# Swap by swap: a nanobody against a four-helix bundle protein

The target is a four-helix bundle protein from a Gemmatimonadota bacterium (the sequence may be one domain of it).

Target sequence: MGVQSYRDLTVWNTAVQLTLEVYRITESFPQSERFGLTSQLRRAAVSVASNIAEGHARSTRGEYRHLLSIARGSAIEVEVQLFLAEQIGYVQSSTLVKARGHCTSVSRMITSLKRAL

Starting nanobody, numbered straight along the chain: EVQLLESGGGLVQPGGSLRLSCAASGRTFSLYAMGWFRQAPGKGREFVATIEWIVDTTYYGDSVKGRFTISRDNSKNTAYLQMNSLRAEDTAVYYCAAGEFFLYVKEVDEENYYWGQGTQVTVSS

All structures and binding outcomes here are computed, with a model judging each interface; nothing was measured in a lab.

## Y59F/F102I

Y59 is in CDR2, where its ring lies against T10 and N13 of the target. F102 is in CDR3, and its backbone hydrogen-bonds to the target's T10. This candidate removes the tyrosine's hydroxyl and trades the phenylalanine's flat ring for a branched aliphatic chain.

In the event of Y59F/F102I, affinity for the target will probably decrease, and by a lot. The parent stays as it was.

The model can't place this candidate reliably, so there are no new contacts to read. Both swaps take something from the T10 side of the interface, a hydroxyl in one case and an aromatic ring in the other, but the pair can't tell us which loss matters more.

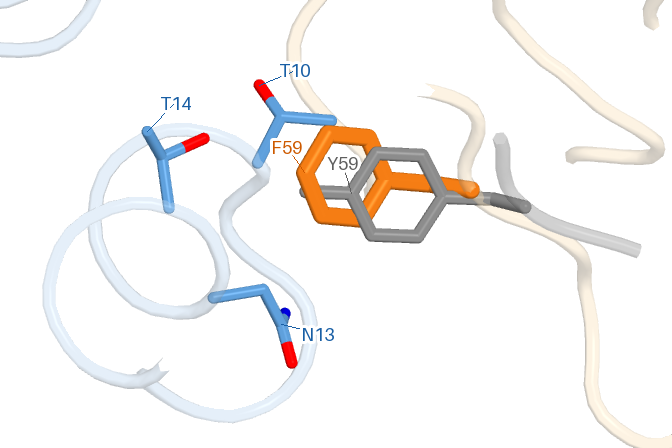
Close-up of Y59F, with the old side chain in gray, the new one in orange and target residues T10, N13 and T14 in blue. Only one of the repeated predictions is pictured each time, with dashes for its possible hydrogen bonds; some don't hold up in repeat predictions, and the text doesn't count them.

## V105E/E107L

Both positions are in CDR3. V105 pairs backbone to backbone with the target's D8 and rests its side chain on T10. E107 only just comes near M1 and G2 of the target. The candidate puts an acid at 105 and a greasy side chain at 107.

The V105E/E107L variant is predicted to bind the target much worse, so the parent is unchanged.

Again there is no pose worth trusting. A plausible reason is charge: E105 would bring a negative side chain close to D8, which is also negative. E107L came along at the same time, so its share is unknown.

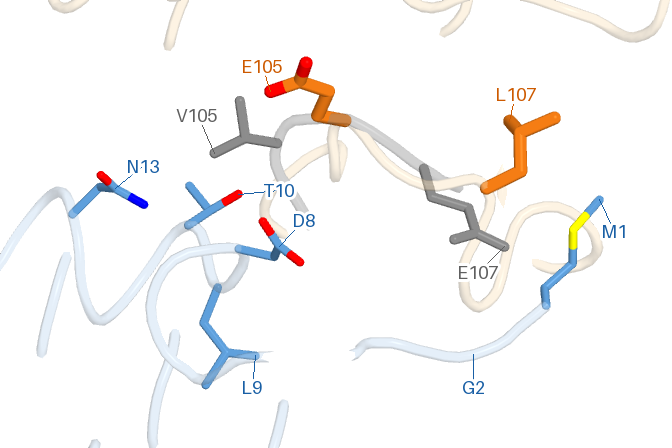
Close-up of V105E/E107L, laid onto the earlier design's pose, with target residues M1, G2, D8, L9, T10 and N13.

## T57D

T57 is in CDR2, at the edge of the contact area, with only a marginal approach to the target's H102. The swap replaces a small neutral side chain with an acid.

The T57D mutation boosts affinity for the target, according to the model. It is carried forward, and the parent now has D57.

D57 hydrogen-bonds to H102 and rests against it. Elsewhere, the binder's E52 picks up a contact with the target's M109. The likely reason is that a carboxylate is a stronger hydrogen-bonding partner for a histidine than threonine's hydroxyl is.

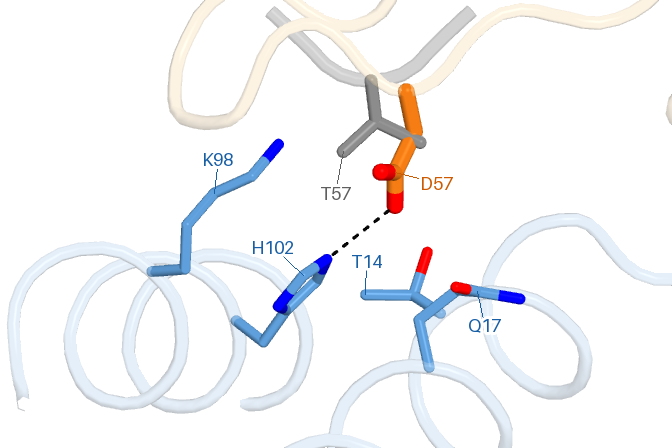
Close-up of T57D with target residues T14, Q17, K98 and H102.

## V105I/E107R

Back to the same two CDR3 positions. In the current parent, V105 keeps its backbone pairing with D8 and touches D8 and T10, while E107 has no steady contact with the target. The candidate lengthens the aliphatic side chain at 105 and reverses the charge at 107.

One would expect the V105I/E107R variant, compared with the running best, to bind the target more tightly. Both swaps are kept.

I105 makes the same contacts V105 did. The visible change is R107, which lies against D8 and forms a salt bridge with it. Opposite charges meeting is the natural inference for the gain, though the two swaps weren't tested apart.

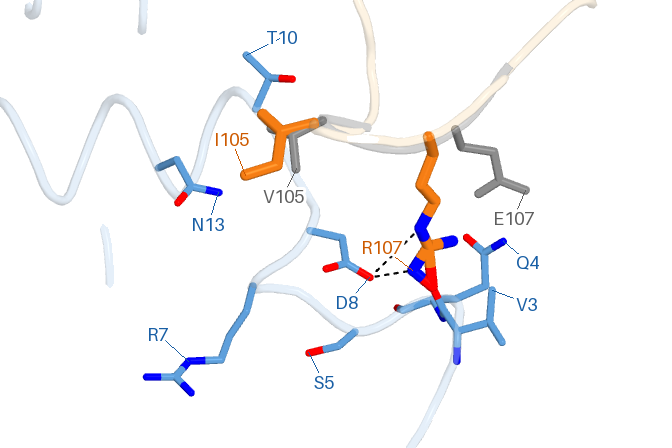
Close-up of V105I/E107R with target residues V3, Q4, S5, R7, D8, T10 and N13.

## D57T/E100D

This candidate puts threonine back at 57, where the parent's D57 hydrogen-bonds to H102. It also shortens E100, a CDR3 acid that hydrogen-bonds to the target's S112, by one carbon while keeping its charge.

Of the two, the running best and the D57T/E100D variant, the better binder of the target is, by prediction, neither. The parent keeps D57 and E100.

T57 falls back to a marginal approach to H102, and E52 loses M109. D100 keeps the hydrogen bond to S112 and adds a salt bridge with the target's R108. The gain at 100 may be offsetting the loss at 57, but a joint result can't prove it.

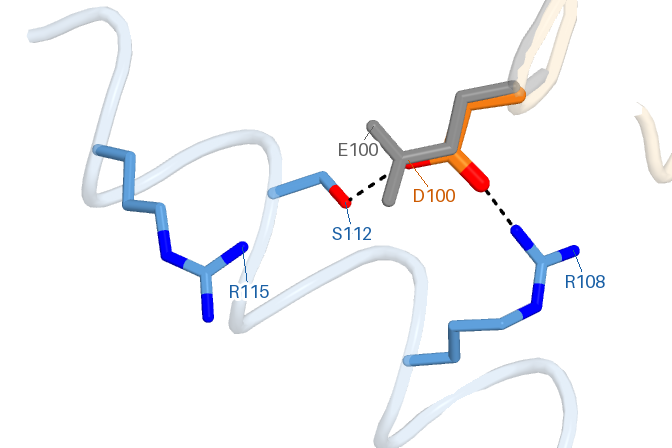
Close-up of E100D with target residues R108, S112 and R115.

## I105V/K106N

I105 has the backbone pairing with D8 and touches D8 and T10. Its CDR3 neighbor K106 has no steady contact with the target. The candidate returns 105 to valine and swaps a long, positively charged side chain for a short, neutral, polar one at 106.

It is binding to the target that is assessed for the I105V/K106N variant; the variant is predicted to bind more strongly than the running best. The parent now carries V105 and N106 alongside D57 and R107.

V105 keeps everything I105 had and also touches N13. N106 hydrogen-bonds to D8 and sits against it. Asparagine's polar amide suits a spot beside an aspartate, which probably helps, but the credit can't be divided between the two swaps.

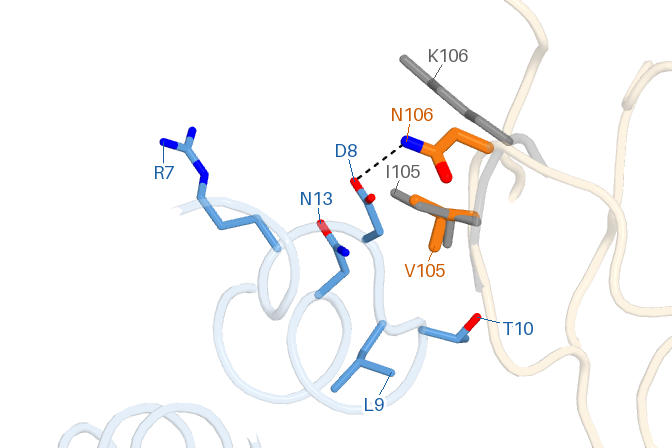
Close-up of I105V/K106N with target residues R7, D8, L9, T10 and N13.

## V105L

Position 105 again, this time on its own. V105 pairs with D8 through the backbone, and its side chain touches D8, T10 and N13. Leucine is just as greasy and one carbon longer.

In the event of V105L, affinity for the target will probably decrease, and sharply. The parent keeps V105.

L105 holds the backbone pairing but touches only T10 with its side chain. R107 loses its salt bridge with D8 and drifts to Q4, where Y104 also makes a new contact, and L103 gains L113. Size alone can't be the problem, since isoleucine is as big as leucine and was part of a successful candidate. Shape is the better guess: valine and isoleucine branch right next to the backbone, and leucine branches further out.

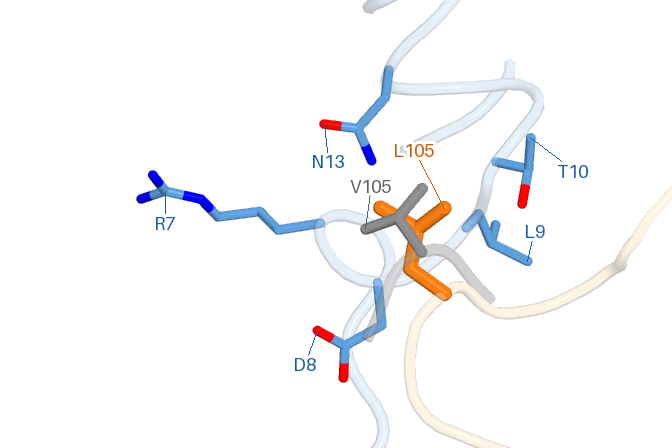
Close-up of V105L with target residues R7, D8, L9, T10 and N13.

## E52A

E52 is in CDR2 and lies against T10 and M109 of the target. Alanine cuts the side chain back to a single methyl group, removing both the charge and the reach.

The E52A variant is predicted to bind the target far worse. E52 stays.

The model gives no dependable pose, so the new contacts are unknown. A methyl group is probably too short to cover T10 and M109 as glutamate does. Even so, those two contacts look modest for such a large drop, and they may not be the whole story.

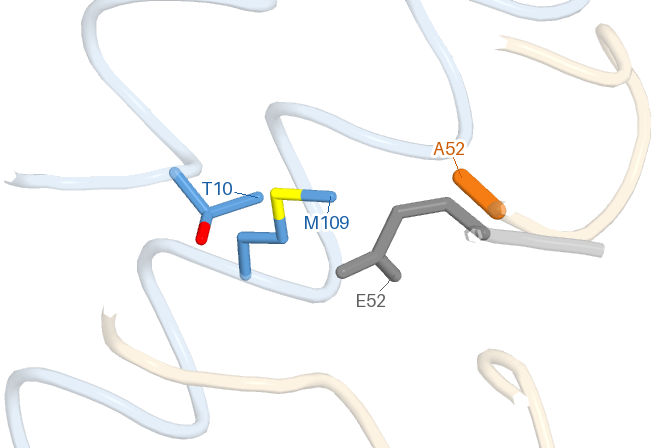
Close-up of E52A with target residues T10 and M109.

## L31K

L31 is in CDR1 and has no steady contact with the target. The swap exchanges a greasy side chain for a long, positively charged one. Next door, the binder's Y32 rests on the target's R108.

The L31K mutation boosts affinity for the target, in the model's estimate. K31 joins the parent.

The contacts don't explain this one. K31 touches the target no more than L31 did, and Y32 actually loses its packing on R108.

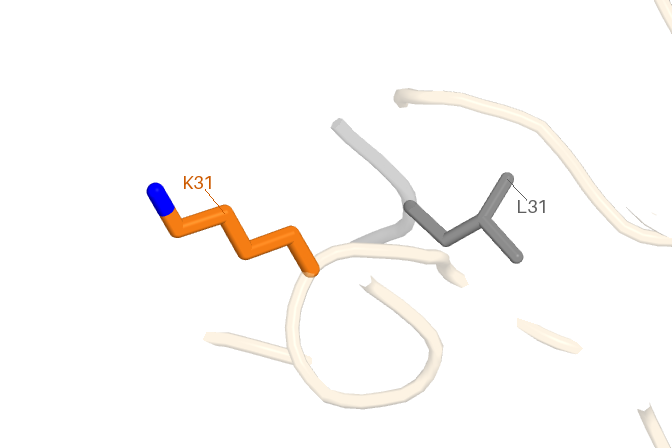
Close-up of L31K, where no target residue is close enough to be drawn.

## E100L

In the current parent, E100 in CDR3 hydrogen-bonds to S112 and forms a salt bridge with the target's R115. Leucine is similar in bulk but has neither charge nor polarity.

One would expect the E100L variant, compared with the running best, to bind the target more weakly. E100 stays.

L100 has no steady contact with the target at all. The simplest reading is that a greasy side chain can't replace the charge pairing with an arginine or the hydrogen bond to a serine.

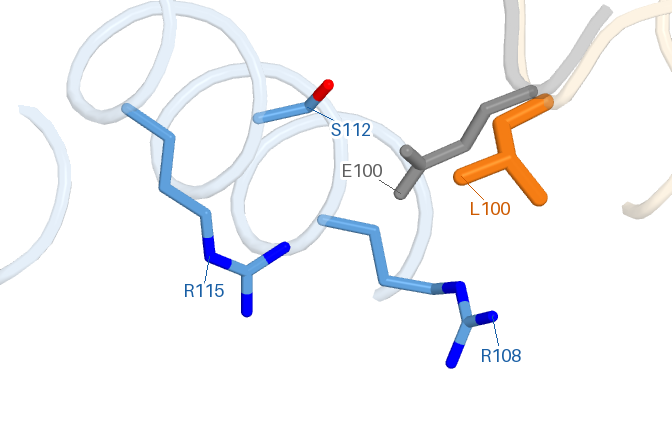
Close-up of E100L with target residues R108, S112 and R115.

## L103M/R107Q

L103 sits mid-CDR3, with its side chain on the target's L9 and its backbone hydrogen-bonded to T10. R107 has the salt bridge with D8. The candidate swaps leucine for the more flexible methionine, and arginine for a neutral, polar glutamine.

Of the two, the running best and the L103M/R107Q variant, the better binder of the target is predicted to be the running best, by a wide margin. The parent is unchanged.

M103 keeps the backbone bonds to T10 but leans on L113 instead of L9. Q107 still hydrogen-bonds to D8, and E52 loses T10. Glutamine has no charge to pair with D8, which likely costs something. How much belongs to M103 is open.

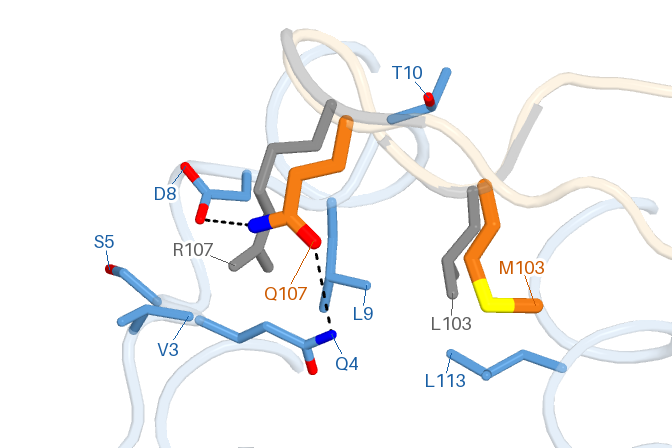
Close-up of L103M/R107Q with target residues V3, Q4, S5, D8, L9, T10 and L113.

## I54M/Y104I

I54, in CDR2, nestles among G101, T104, S105 and R108 of the target. Y104, in CDR3, lies against D8 and L9. One swap trades a compact branched side chain for a long flexible one, and the other removes an aromatic ring.

It is binding to the target that is assessed for the I54M/Y104I variant; the variant is predicted to bind much less strongly than the running best. I54 and Y104 remain.

M54 keeps only T104. I104 moves over to M1 and V3. F101 gains R108, but L103 loses L9, V105 loses N13 and N106 loses its packing on D8. Both new side chains seem to fill their places less well, and the data don't say which does more harm.

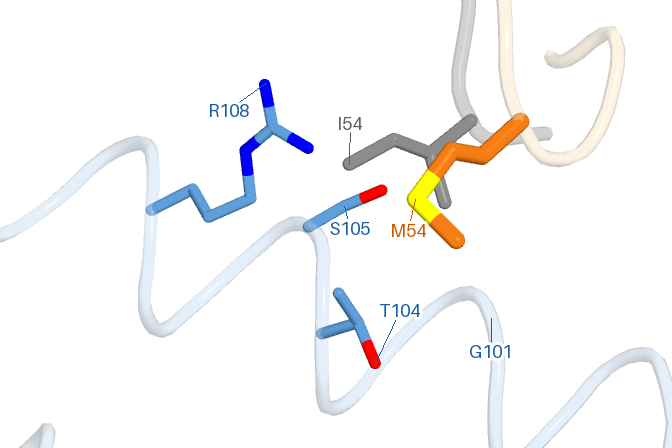
Close-up of I54M with target residues G101, T104, S105 and R108.

## Y59N

Here position 59 changes alone. In the current parent, the Y59 ring rests on N13. Asparagine is polar, much smaller and has no ring.

In the event of Y59N, affinity for the target will probably decrease. The parent keeps Y59.

N59 makes no steady contact with the target. E52 loses T10 and R107 loses its packing on D8, while V55 gains K98. Asparagine is probably just too small to cover the surface that tyrosine's ring does.

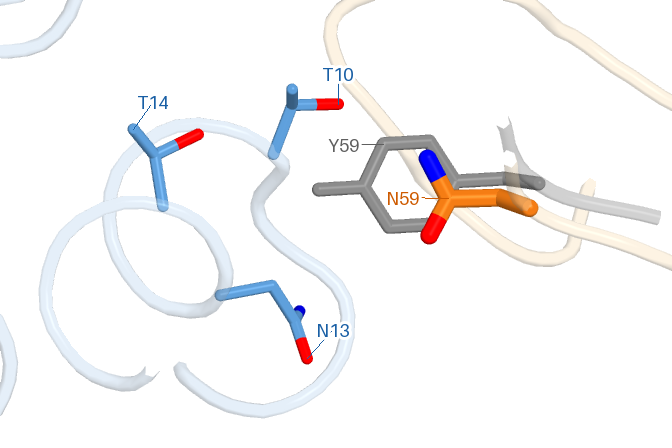
Close-up of Y59N with target residues T10, N13 and T14.

## F101Y/Y104F

Two CDR3 aromatics trade identities. F101 sits on M109, S112 and L113 of the target, and Y104 on D8 and L9. The candidate adds a hydroxyl at 101 and removes one at 104.

The F101Y/Y104F variant is predicted to bind the target about as well. It isn't adopted, so the parent keeps F101 and Y104.

Y101 still covers M109 and S112 but loses L113, and F104 still touches D8 but loses L9. With a ring kept at both places, most of the packing survives, which fits the flat result. A small gain at one position could still be hiding a small loss at the other.

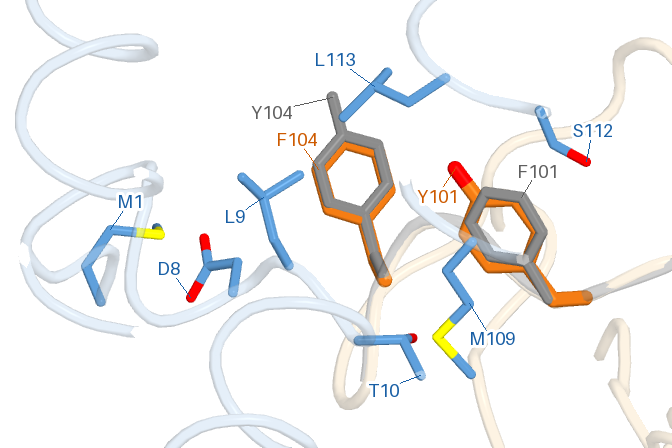
Close-up of F101Y/Y104F with target residues M1, D8, L9, T10, M109, S112 and L113.

## Y59H/F101E

Y59 rests on N13, and F101 on M109, S112 and L113. The candidate puts a smaller, more polar ring at 59 and an acid at 101.

The Y59H/F101E mutation severely compromises affinity for the target, by the model's reckoning. The parent stands.

H59 makes only glancing approaches to T10 and N13. E101 hydrogen-bonds to S112 and sits against it but gives up M109 and L113. E52 loses T10, L103 loses L9 and V105 loses N13. A charged side chain is a poor match for a methionine and a leucine, so F101E is a reasonable suspect, though not an isolated one.

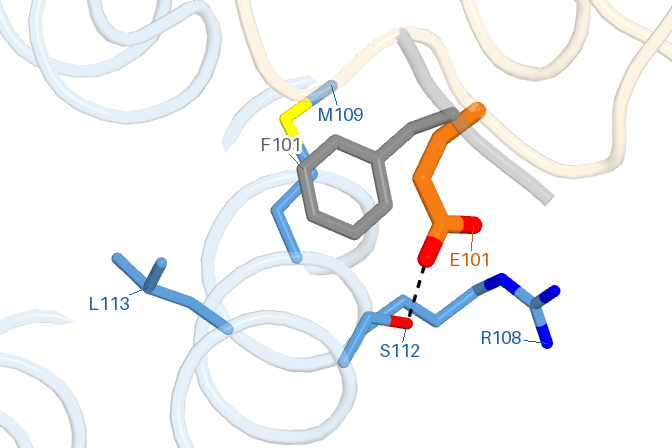
Close-up of F101E with target residues R108, M109, S112 and L113.

## Where it ends up

The overall best is the parent that came out of L31K. It differs from the start by L31K/T57D/K106N/E107R and is predicted to bind far better than the starting design.

Final sequence: EVQLLESGGGLVQPGGSLRLSCAASGRTFSKYAMGWFRQAPGKGREFVATIEWIVDDTYYGDSVKGRFTISRDNSKNTAYLQMNSLRAEDTAVYYCAAGEFFLYVNRVDEENYYWGQGTQVTVSS

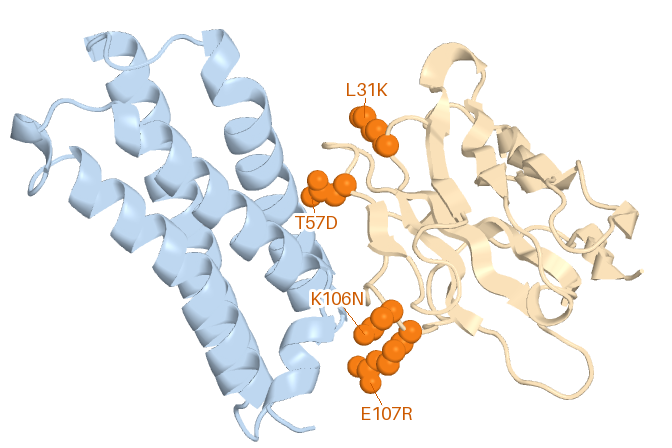
The whole final complex, with the target in pale blue, the binder in pale orange and the side chains that differ from the start as orange spheres.

## What this target wants from a binder

CDR3 carries most of the interface. Around D8, the predictions favor a positive charge at 107 and a small polar side chain at 106, though both arrived with a change at 105. At 105 itself, valine works and isoleucine is tolerated; leucine, tested alone, is strongly disfavored, and glutamate did badly in a pair.

At 100, keep an acid to face S112 and the arginines R108 and R115. Leucine alone loses there, while aspartate held level in a pair. At 101 and 104, keep aromatic rings: exchanging Phe and Tyr cost nothing overall, but the candidates with F101E or Y104I fell hard, each with a second swap on board. Leucine at 103 and phenylalanine at 102 look worth keeping too, on paired evidence only.

In CDR2, the predictions favor tyrosine at 59, glutamate at 52 and aspartate at 57, facing H102. The first two rest on single swaps that lost, the third on one that won. Isoleucine at 54 fits its pocket, but methionine was only tried in company. Lysine at 31 helps for reasons the contacts don't show.

What to avoid, then, is acid next to D8, charge against M109 and L113, and trimming side chains that already cover T10 and N13.